# An antibody Fv against a Lar-like restriction alleviation protein

Target, Lar-like restriction alleviation protein: MPKPKLRKAGRELVEKYGSLSAAPDEALAAVTKRCNGPCRKRKPLSEFHRYSGRSVDGFRAVCKQCRREAERERQRVKRKPAQEETE

Starting Fv, heavy and light chains: VH: QVQLQQSGAELMNPGASVKISCKSTGYTDILDPVEWVKQRPGHGLEWMGEIDPGSGDTNHNEKFKGKAIFTADASSNTAYMELSSLTSEDSAVYYCARLIEEEGEIDVYWGQGTLVTVSA VL: DVLMTQTPLSLPVSLGDQASISCRSSQTLVHKDGSINLEWYLQKPGQSPKLLIYKVSNRASGVPDRVSGSGSGTDFTLKISRVEAEDLGVYYCFQRYGYTSTFGGGTKLEIK

Predicted structure:
Amino acid sequence: MPKPKLRKAGRELVEKYGSLSAAPDEALAAVTKRCNGPCRKRKPLSEFHRYSGRSVDGFRAVCKQCRREAERERQRVKRKPAQEETE
Amino acid sequence: QVQLQQSGAELMNPGASVKISCKSTGYTDILDPVEWVKQRPGHGLEWMGEIDPGSGDTNHNEKFKGKAIFTADASSNTAYMELSSLTSEDSAVYYCARLIEEEGEIDVYWGQGTLVTVSA
Amino acid sequence: DVLMTQTPLSLPVSLGDQASISCRSSQTLVHKDGSINLEWYLQKPGQSPKLLIYKVSNRASGVPDRVSGSGSGTDFTLKISRVEAEDLGVYYCFQRYGYTSTFGGGTKLEIK
Repeated sequence: MPKPKLRKAGRELVEKYGSLSAAPDEALAAVTKRCNGPCRKRKPLSEFHRYSGRSVDGFRAVCKQCRREAERERQRVKRKPAQEETE
Repeated sequence: QVQLQQSGAELMNPGASVKISCKSTGYTDILDPVEWVKQRPGHGLEWMGEIDPGSGDTNHNEKFKGKAIFTADASSNTAYMELSSLTSEDSAVYYCARLIEEEGEIDVYWGQGTLVTVSA
Repeated sequence: DVLMTQTPLSLPVSLGDQASISCRSSQTLVHKDGSINLEWYLQKPGQSPKLLIYKVSNRASGVPDRVSGSGSGTDFTLKISRVEAEDLGVYYCFQRYGYTSTFGGGTKLEIK
């Protein structure tokens, strides 16, 4: 039985450019990772903020959408004084 | 074929620290998260947390914050878990697992488990 | 954390029986976009767990048609239509909601 196709685009770009953060944006279009935030969706690297910290891929772990949703929730909580919630 | 190979069994003294490795082979994507799971003898599975190898960011089950530290070396496709201040409650088999998604289909690959025994 | 309660804890069956295992979460597992990351695993003695079902009802590769998952919200069910010896072991539900994940307590499927 043939095995399922496995992704290798990220590894090839690291071999070519030294890191994903050094690769041009058009080359990164085929690279995806799973968001480590609540959505848990696989997204292209363009859906993550760039990040220069301790990172091999140069990108944040939580996607732009999840970060925007977290920011909206922080603003909502600031307008509502501290209260118990049942989430 | 994808395989997760864990480091071997450990016999540890109370209060010591231990570091368990989980090396992925047969899979070339370095960005998929690695998860860690605890199973005490005669008990069920307990999710400990995960690491995003790309960013180094982690999520923890609150129970294991301060007990477990997750790291990864993307160049060797190896993840690590370090357990500190070992007690008899830490005696268990520890698994690594990796969720791999291709074209919407999901598989989860598991390491063989690492037995940690903390002497009384 | 989201608590996952499985019932029954032990399920004795005869080969050929139908088996049904329930998993209930302490809060809804439905994400804002309507998706539900609820999985089922089987662990046979001396082995690592194996994925059976993902996203409530999708069978993982190599899982036979007699194994099915269903449910929504807080209530989920795994069914095995005709139990075979290969199905024996401990079944776990598992949720991936938010930043943390949780296993259920397990259900041992065994011959009576």

The site was strongly basic, running from the target's N-terminal Lys5, Leu6 and Arg7, across Lys33 to Arg42, to the loop around Val56. The Fv met it with acidic side chains and backbone hydrogen bonds. Residues are numbered sequentially along each chain, without an antibody numbering scheme. All structures and effects on binding were computed, and none has been checked by experiment.

## The heavy-chain loops and their surroundings

The first mutant combined heavy-chain G54K and E101N with light-chain G98D. Heavy-chain Gly54 had hydrogen-bonded through its backbone to target Ser55 and Val56, heavy-chain Glu101 had engaged target Arg7 and Arg34, and light-chain Gly98 had made a backbone bond to target Arg40. If tested, this mutant should come out behind the working design, then still the starting Fv. It gave no reliable pose. Losing a salt bridge or replacing either glycine could have been responsible.

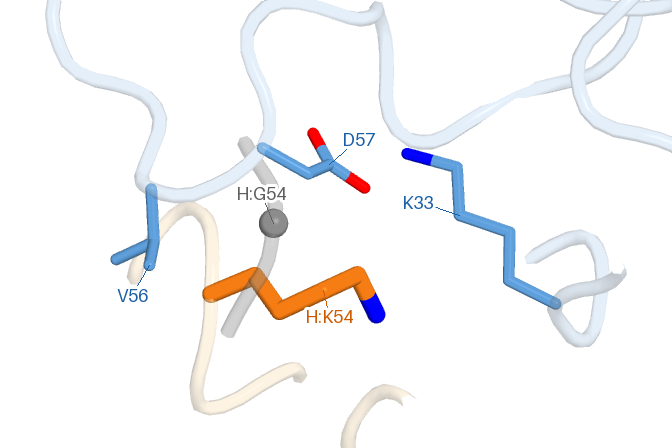
Heavy-chain G54K near target Lys33, Val56 and Asp57, with the old side chain gray, the new one orange and target residues blue. The close-ups each come from a single predicted structure, whose polar contacts are dashed; the text goes by what most predictions agree on, which may be fewer bonds.

Heavy-chain T28P replaced a threonine that only grazed target Arg11. With this mutation included, the binder was predicted to track the working design closely, and it was not kept. Proline just brushed target Arg7, and light-chain His31 lost its bond to the backbone of target Pro38. This peripheral position seemed to tolerate a rigid residue.

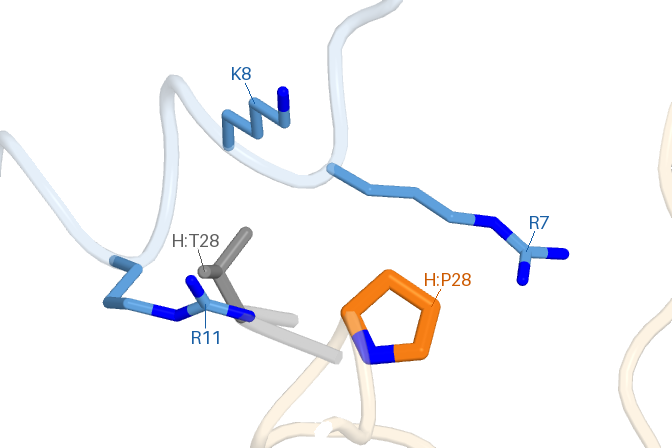
Heavy-chain T28P near target Arg7, Lys8 and Arg11.

Heavy-chain T28V exchanged the same threonine's hydroxyl for a methyl group. The mutant showed improved predicted binding and became the working design. Valine hardly reached target Lys5 and Arg7, but neighboring heavy-chain Asp29 gained packing on target Leu6 and a bond to the backbone of target Arg7. A few contacts elsewhere were lost. The benefit was probably indirect, through the seating of CDR-H1.

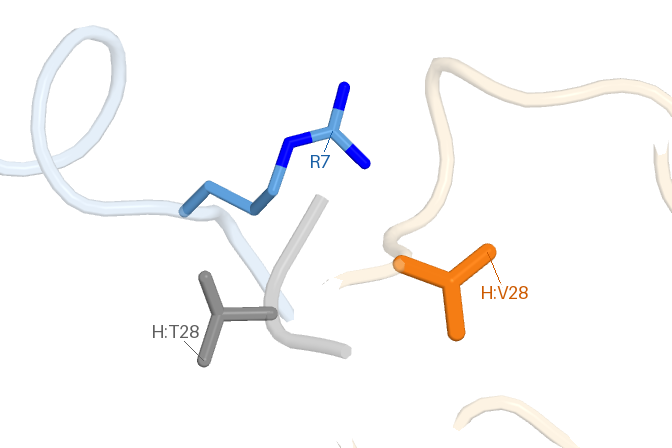
Heavy-chain T28V near target Arg7, with the old binder laid onto the new pose.

Heavy-chain I100D put an acid in place of a CDR-H3 isoleucine that had little contact with target Arg7. The mutant was predicted to bind less strongly than the working design. The aspartate found no stable partner, and heavy-chain Tyr27, Asp29 and Asp32 each lost an interaction with target Arg7. Isoleucine may have supported the loops around that arginine.

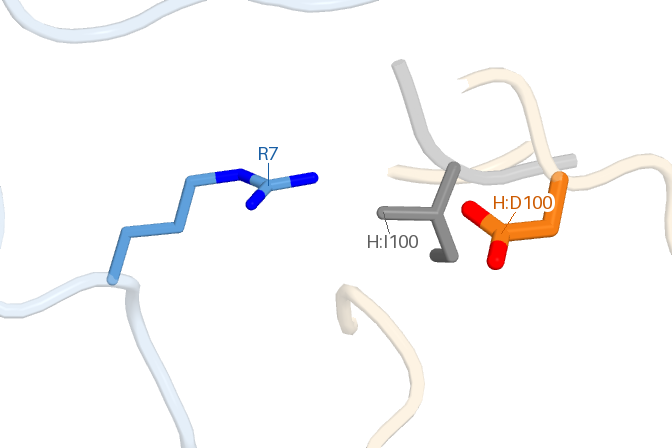
Heavy-chain I100D near target Arg7.

Heavy-chain P33I, G54S and S55N were made together. The proline had rested on target Arg34, the glycine had made backbone bonds along target Ser55 to Asp57, and the serine had lain against target Ala61. The short version for this mutant: much worse predicted binding. No dependable pose emerged. Removing the proline might have loosened CDR-H1, but the mutations could not be judged separately.

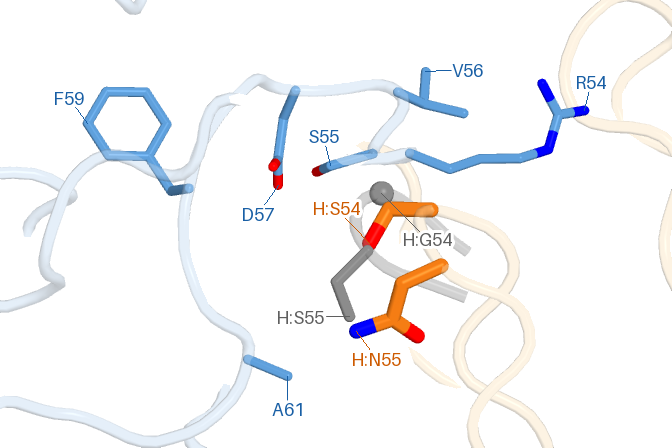
Heavy-chain G54S and S55N near target Arg54 to Asp57, Phe59 and Ala61.

Heavy-chain D29P replaced an aspartate that packed on target Leu6 and Arg7 and held the arginine by both a salt bridge and a bond to its backbone. If tested, this mutant should fall far behind the working design. It could not be placed with confidence. Proline can supply neither polar interaction and restricts the backbone, which probably undid the grip on the N-terminal segment.

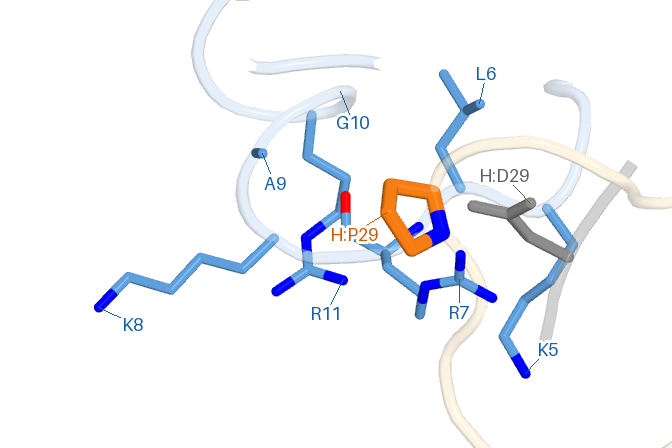
Heavy-chain D29P near target Lys5 to Arg11, with the mutant laid onto the earlier design's pose.

## The light-chain edge, CDR-H1 and CDR-H2

Light-chain R96H changed a CDR-L3 arginine that packed on target Arg40, close to the like charges of that residue and target Arg34. With histidine there, the binder was expected to underperform the working design. Histidine kept the packing and hydrogen-bonded to target Arg34, but CDR-H1 lost contacts with target Arg7 and Lys33. The local chemistry looked favorable and did not explain the result.

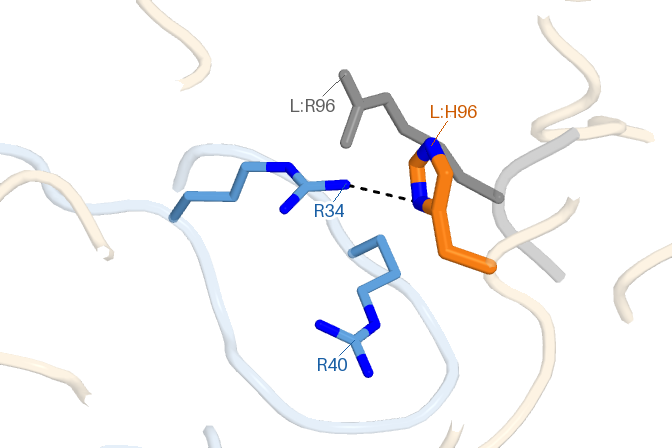
Light-chain R96H near target Arg34 and Arg40.

Light-chain D33K reversed the charge of a CDR-L1 residue that formed a salt bridge with target Lys41. The mutant showed reduced binding in the prediction. Only a backbone bond linked the new lysine to target Lys41, and light-chain Ser35 and Asn37 lost hydrogen bonds to target Lys41 and Cys39, respectively. Replacing attraction with repulsion probably unsettled the loop.

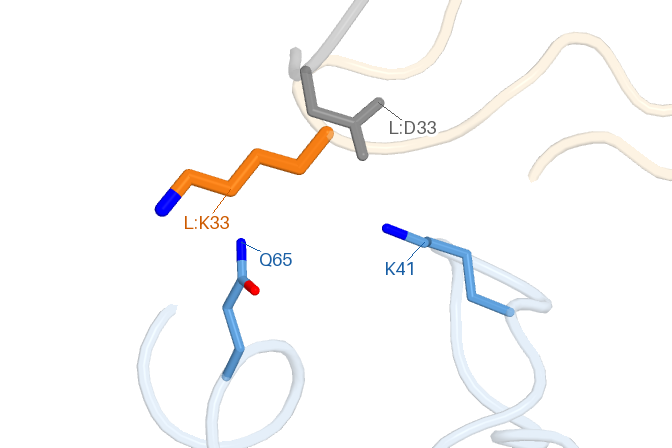
Light-chain D33K near target Lys41 and Gln65.

Heavy-chain V28P and G54S were combined with light-chain H31Y. The valine had skimmed target Lys5 and Arg7, the glycine had bonded along target Ser55 to Asp57, and the histidine had packed on target Cys39. This mutant was computed to bind more strongly than the working design, and all three mutations were carried forward.

Proline stayed peripheral. Serine kept a backbone bond to target Val56 and added side-chain bonds to target Ser55 and Asp57, while tyrosine covered target Cys39 and Lys41. Heavy-chain Asp52 lost its salt bridge to target Lys33. The serine and tyrosine were plausible contributors, though neither was isolated. Serine at this position was evidently tolerable, despite its presence in the earlier P33I combination.

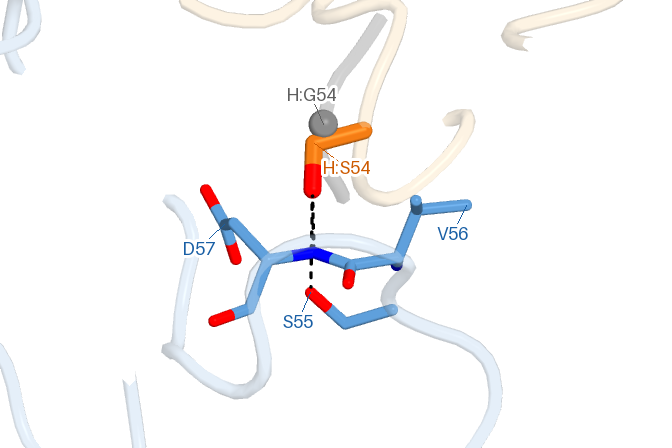
Heavy-chain G54S near target Ser55, Val56 and Asp57.

Heavy-chain D29T, I30V and L31G altered consecutive CDR-H1 residues. The aspartate had held target Arg7, the isoleucine had packed on target Pro4, Leu6 and Val56 and paired with the backbone of target Lys5, and the leucine had touched target Leu6, Lys33 and Asp57. In short, predicted binding was far worse. No credible pose was found, perhaps because a salt bridge and substantial hydrophobic surface were removed at once.

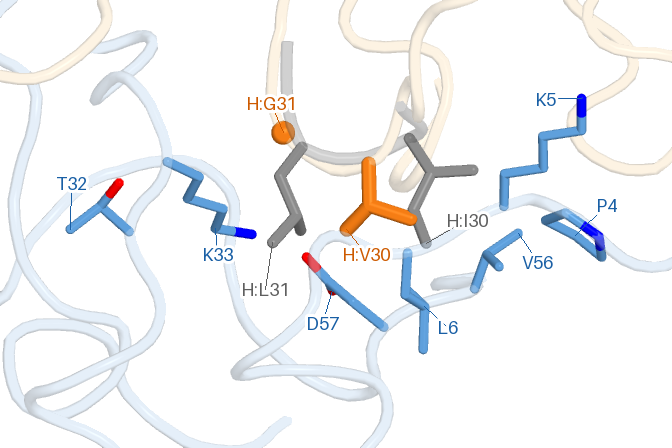
Heavy-chain I30V and L31G near target Pro4 to Leu6, Thr32, Lys33, Val56 and Asp57.

Light-chain S101W replaced a CDR-L3 serine that hydrogen-bonded to target Arg40. If tested, this mutant should trail the working design. Tryptophan packed on the arginine without that bond, and heavy-chain Gly26 and Tyr27 lost backbone bonds to target Lys5 and Arg7. The bulky ring may have shifted the whole Fv.

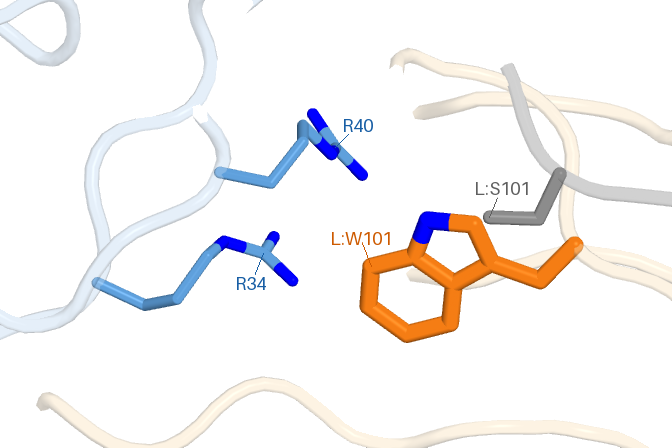
Light-chain S101W near target Arg34 and Arg40.

Light-chain D33K was tried again, now with light-chain Tyr31 nearby and the aspartate still paired with target Lys41. As long as this lysine was included, the binder was predicted to do far worse than the working design. This time no trustworthy pose was obtained. Charge repulsion fitted both results, though it did not explain their different sizes.

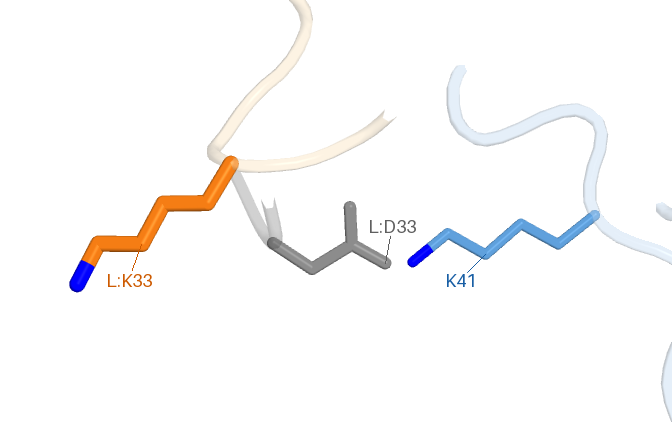
Light-chain D33K near target Lys41.

Heavy-chain D52Q changed a CDR-H2 aspartate that by now only grazed target Lys33, Asn36 and Ala61. The mutant showed improved modeled binding and became the working design. Glutamine hydrogen-bonded to the backbone of target Arg34, and heavy-chain Ser54 and framework Ala74 gained backbone pairing with target Asp57 and Lys5, respectively. Heavy-chain Glu35 lost a salt bridge to target Arg34. A longer, neutral amide apparently served better than an acid with no firm partner.

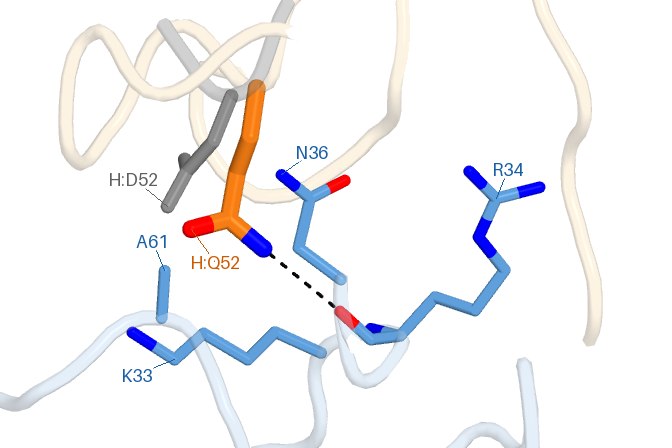
Heavy-chain D52Q near target Lys33, Arg34, Asn36 and Ala61.

## Around the target's Arg34 to Lys41 stretch

Light-chain D33L placed a similarly sized hydrophobic residue where aspartate paired with target Lys41. The mutant was predicted to bind less strongly than the working design. Leucine scarcely met the lysine, and light-chain Tyr31 lost a bond to the backbone of target Pro38. Together with the charge reversals, this suggested that the acid itself mattered.

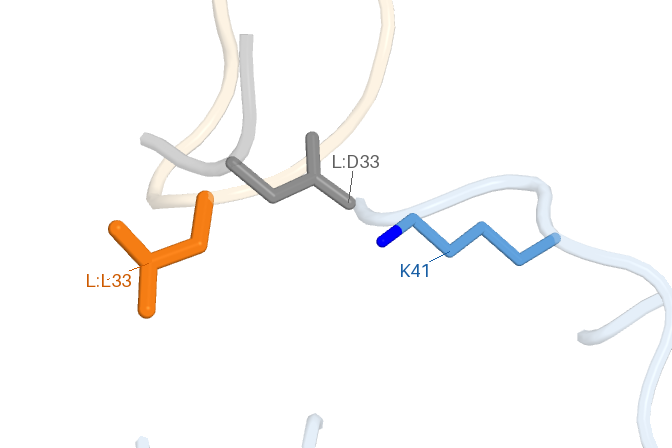
Light-chain D33L near target Lys41.

Light-chain Y31T shortened a residue that, in the working design, packed on target Pro38 and Cys39 and hydrogen-bonded to the proline's backbone. The short version for Y31T: predicted binding was much weaker. Threonine made no lasting target contact. It offered a hydroxyl, but presumably lacked the ring's reach and packing surface.

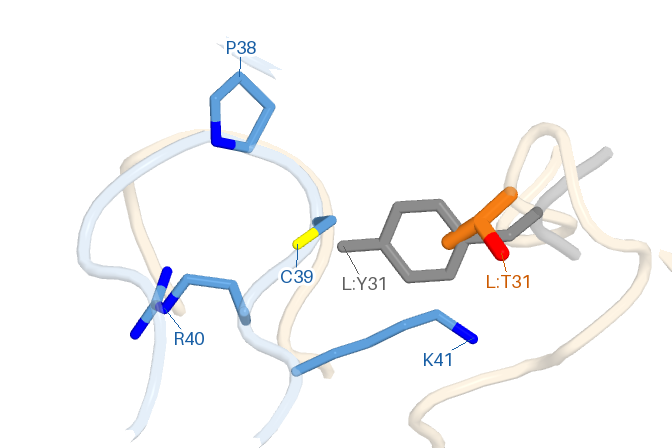
Light-chain Y31T near target Pro38 to Lys41.

Heavy-chain P28T, Q52Y and S55N came together. The proline had lightly touched target Lys5 and Arg7, the glutamine had bonded to the backbone of target Arg34, and the serine had brushed target Arg54, Ser55 and Ala61. If tested, this mutant should come out far behind the working design.

Threonine remained peripheral, tyrosine packed on and hydrogen-bonded to target Arg34 and Asn36, and asparagine packed on target Ser55 and Ala61. However, the glutamine's backbone bond was gone, as were heavy-chain contacts with target Leu6, Arg7 and Asn36. Larger CDR-H2 residues may have displaced the loops, but no one mutation could be blamed.

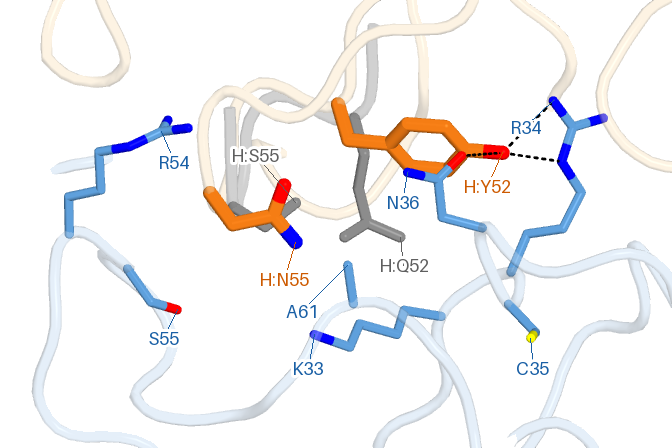
Heavy-chain Q52Y and S55N near target Lys33 to Asn36, Arg54, Ser55 and Ala61.

Light-chain Y31F removed only the hydroxyl from the tyrosine lying against target Pro38 and Cys39. With phenylalanine included, the binder was expected to fall well short of the working design. The ring still packed on target Cys39 but lost both the hydrogen bond and the packing at target Pro38. Taken with Y31T, this implied a need for a hydroxyl held at the end of a ring.

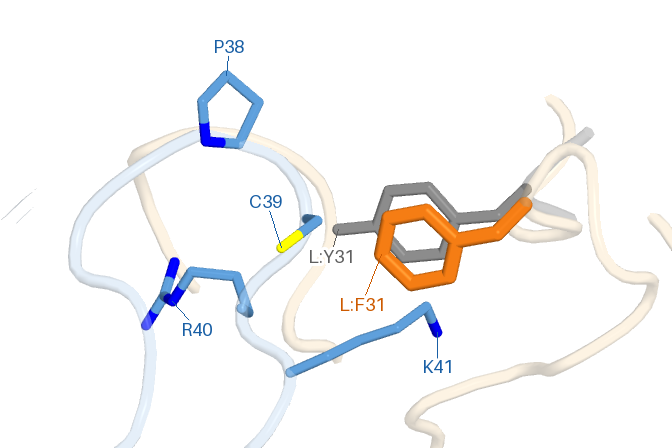
Light-chain Y31F near target Pro38 to Lys41.

## The interface as a whole

The best design carried heavy-chain T28P, D52Q and G54S and light-chain H31Y. It had a confidently modeled interface and was predicted to bind far better than the starting Fv.

Final Fv: VH: QVQLQQSGAELMNPGASVKISCKSTGYPDILDPVEWVKQRPGHGLEWMGEIQPSSGDTNHNEKFKGKAIFTADASSNTAYMELSSLTSEDSAVYYCARLIEEEGEIDVYWGQGTLVTVSA VL: DVLMTQTPLSLPVSLGDQASISCRSSQTLVYKDGSINLEWYLQKPGQSPKLLIYKVSNRASGVPDRVSGSGSGTDFTLKISRVEAEDLGVYYCFQRYGYTSTFGGGTKLEIK

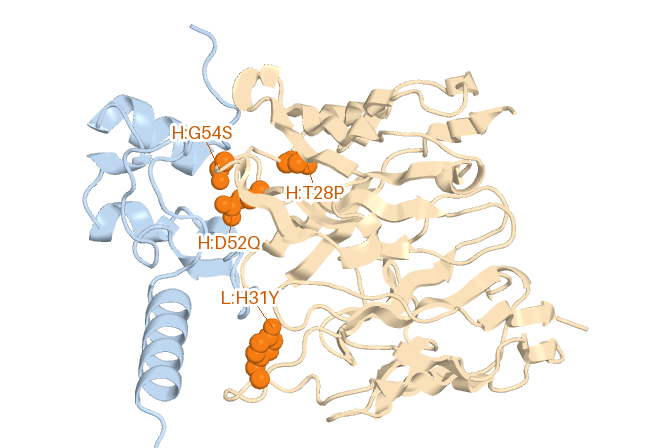
The final complex, with the target pale blue, the binder pale orange and side chains that differ from the start shown as orange spheres.

The predictions favored acids with definite partners: heavy-chain Asp29, Asp32 and Glu102 around target Arg7, heavy-chain Glu50 at target Arg34 and Arg40, and light-chain Asp33 at target Lys41. Of these, only heavy-chain Asp29 and light-chain Asp33 were probed by mutation. Heavy-chain Ile30 and Leu31 supplied hydrophobic packing around target Leu6, while heavy-chain position 28 remained peripheral.

They also favored polar groups placed to meet the target's backbone, with glutamine at heavy-chain 52 for target Arg34 and tyrosine at light-chain 31 for target Pro38. Small serines suited heavy-chain 54, beside target Ser55 to Asp57, and light-chain 101, beside target Arg40.

The changes to avoid, on these predictions, were proline at heavy-chain 29, trimming heavy-chain 29 to 31 together, lysine or leucine at light-chain 33, loss of the ring or hydroxyl at light-chain 31, and tryptophan at light-chain 101. Charge matching alone was a poor guide, since adding an acid at heavy-chain 100 and replacing the arginine at light-chain 96 both lowered predicted binding to this basic target.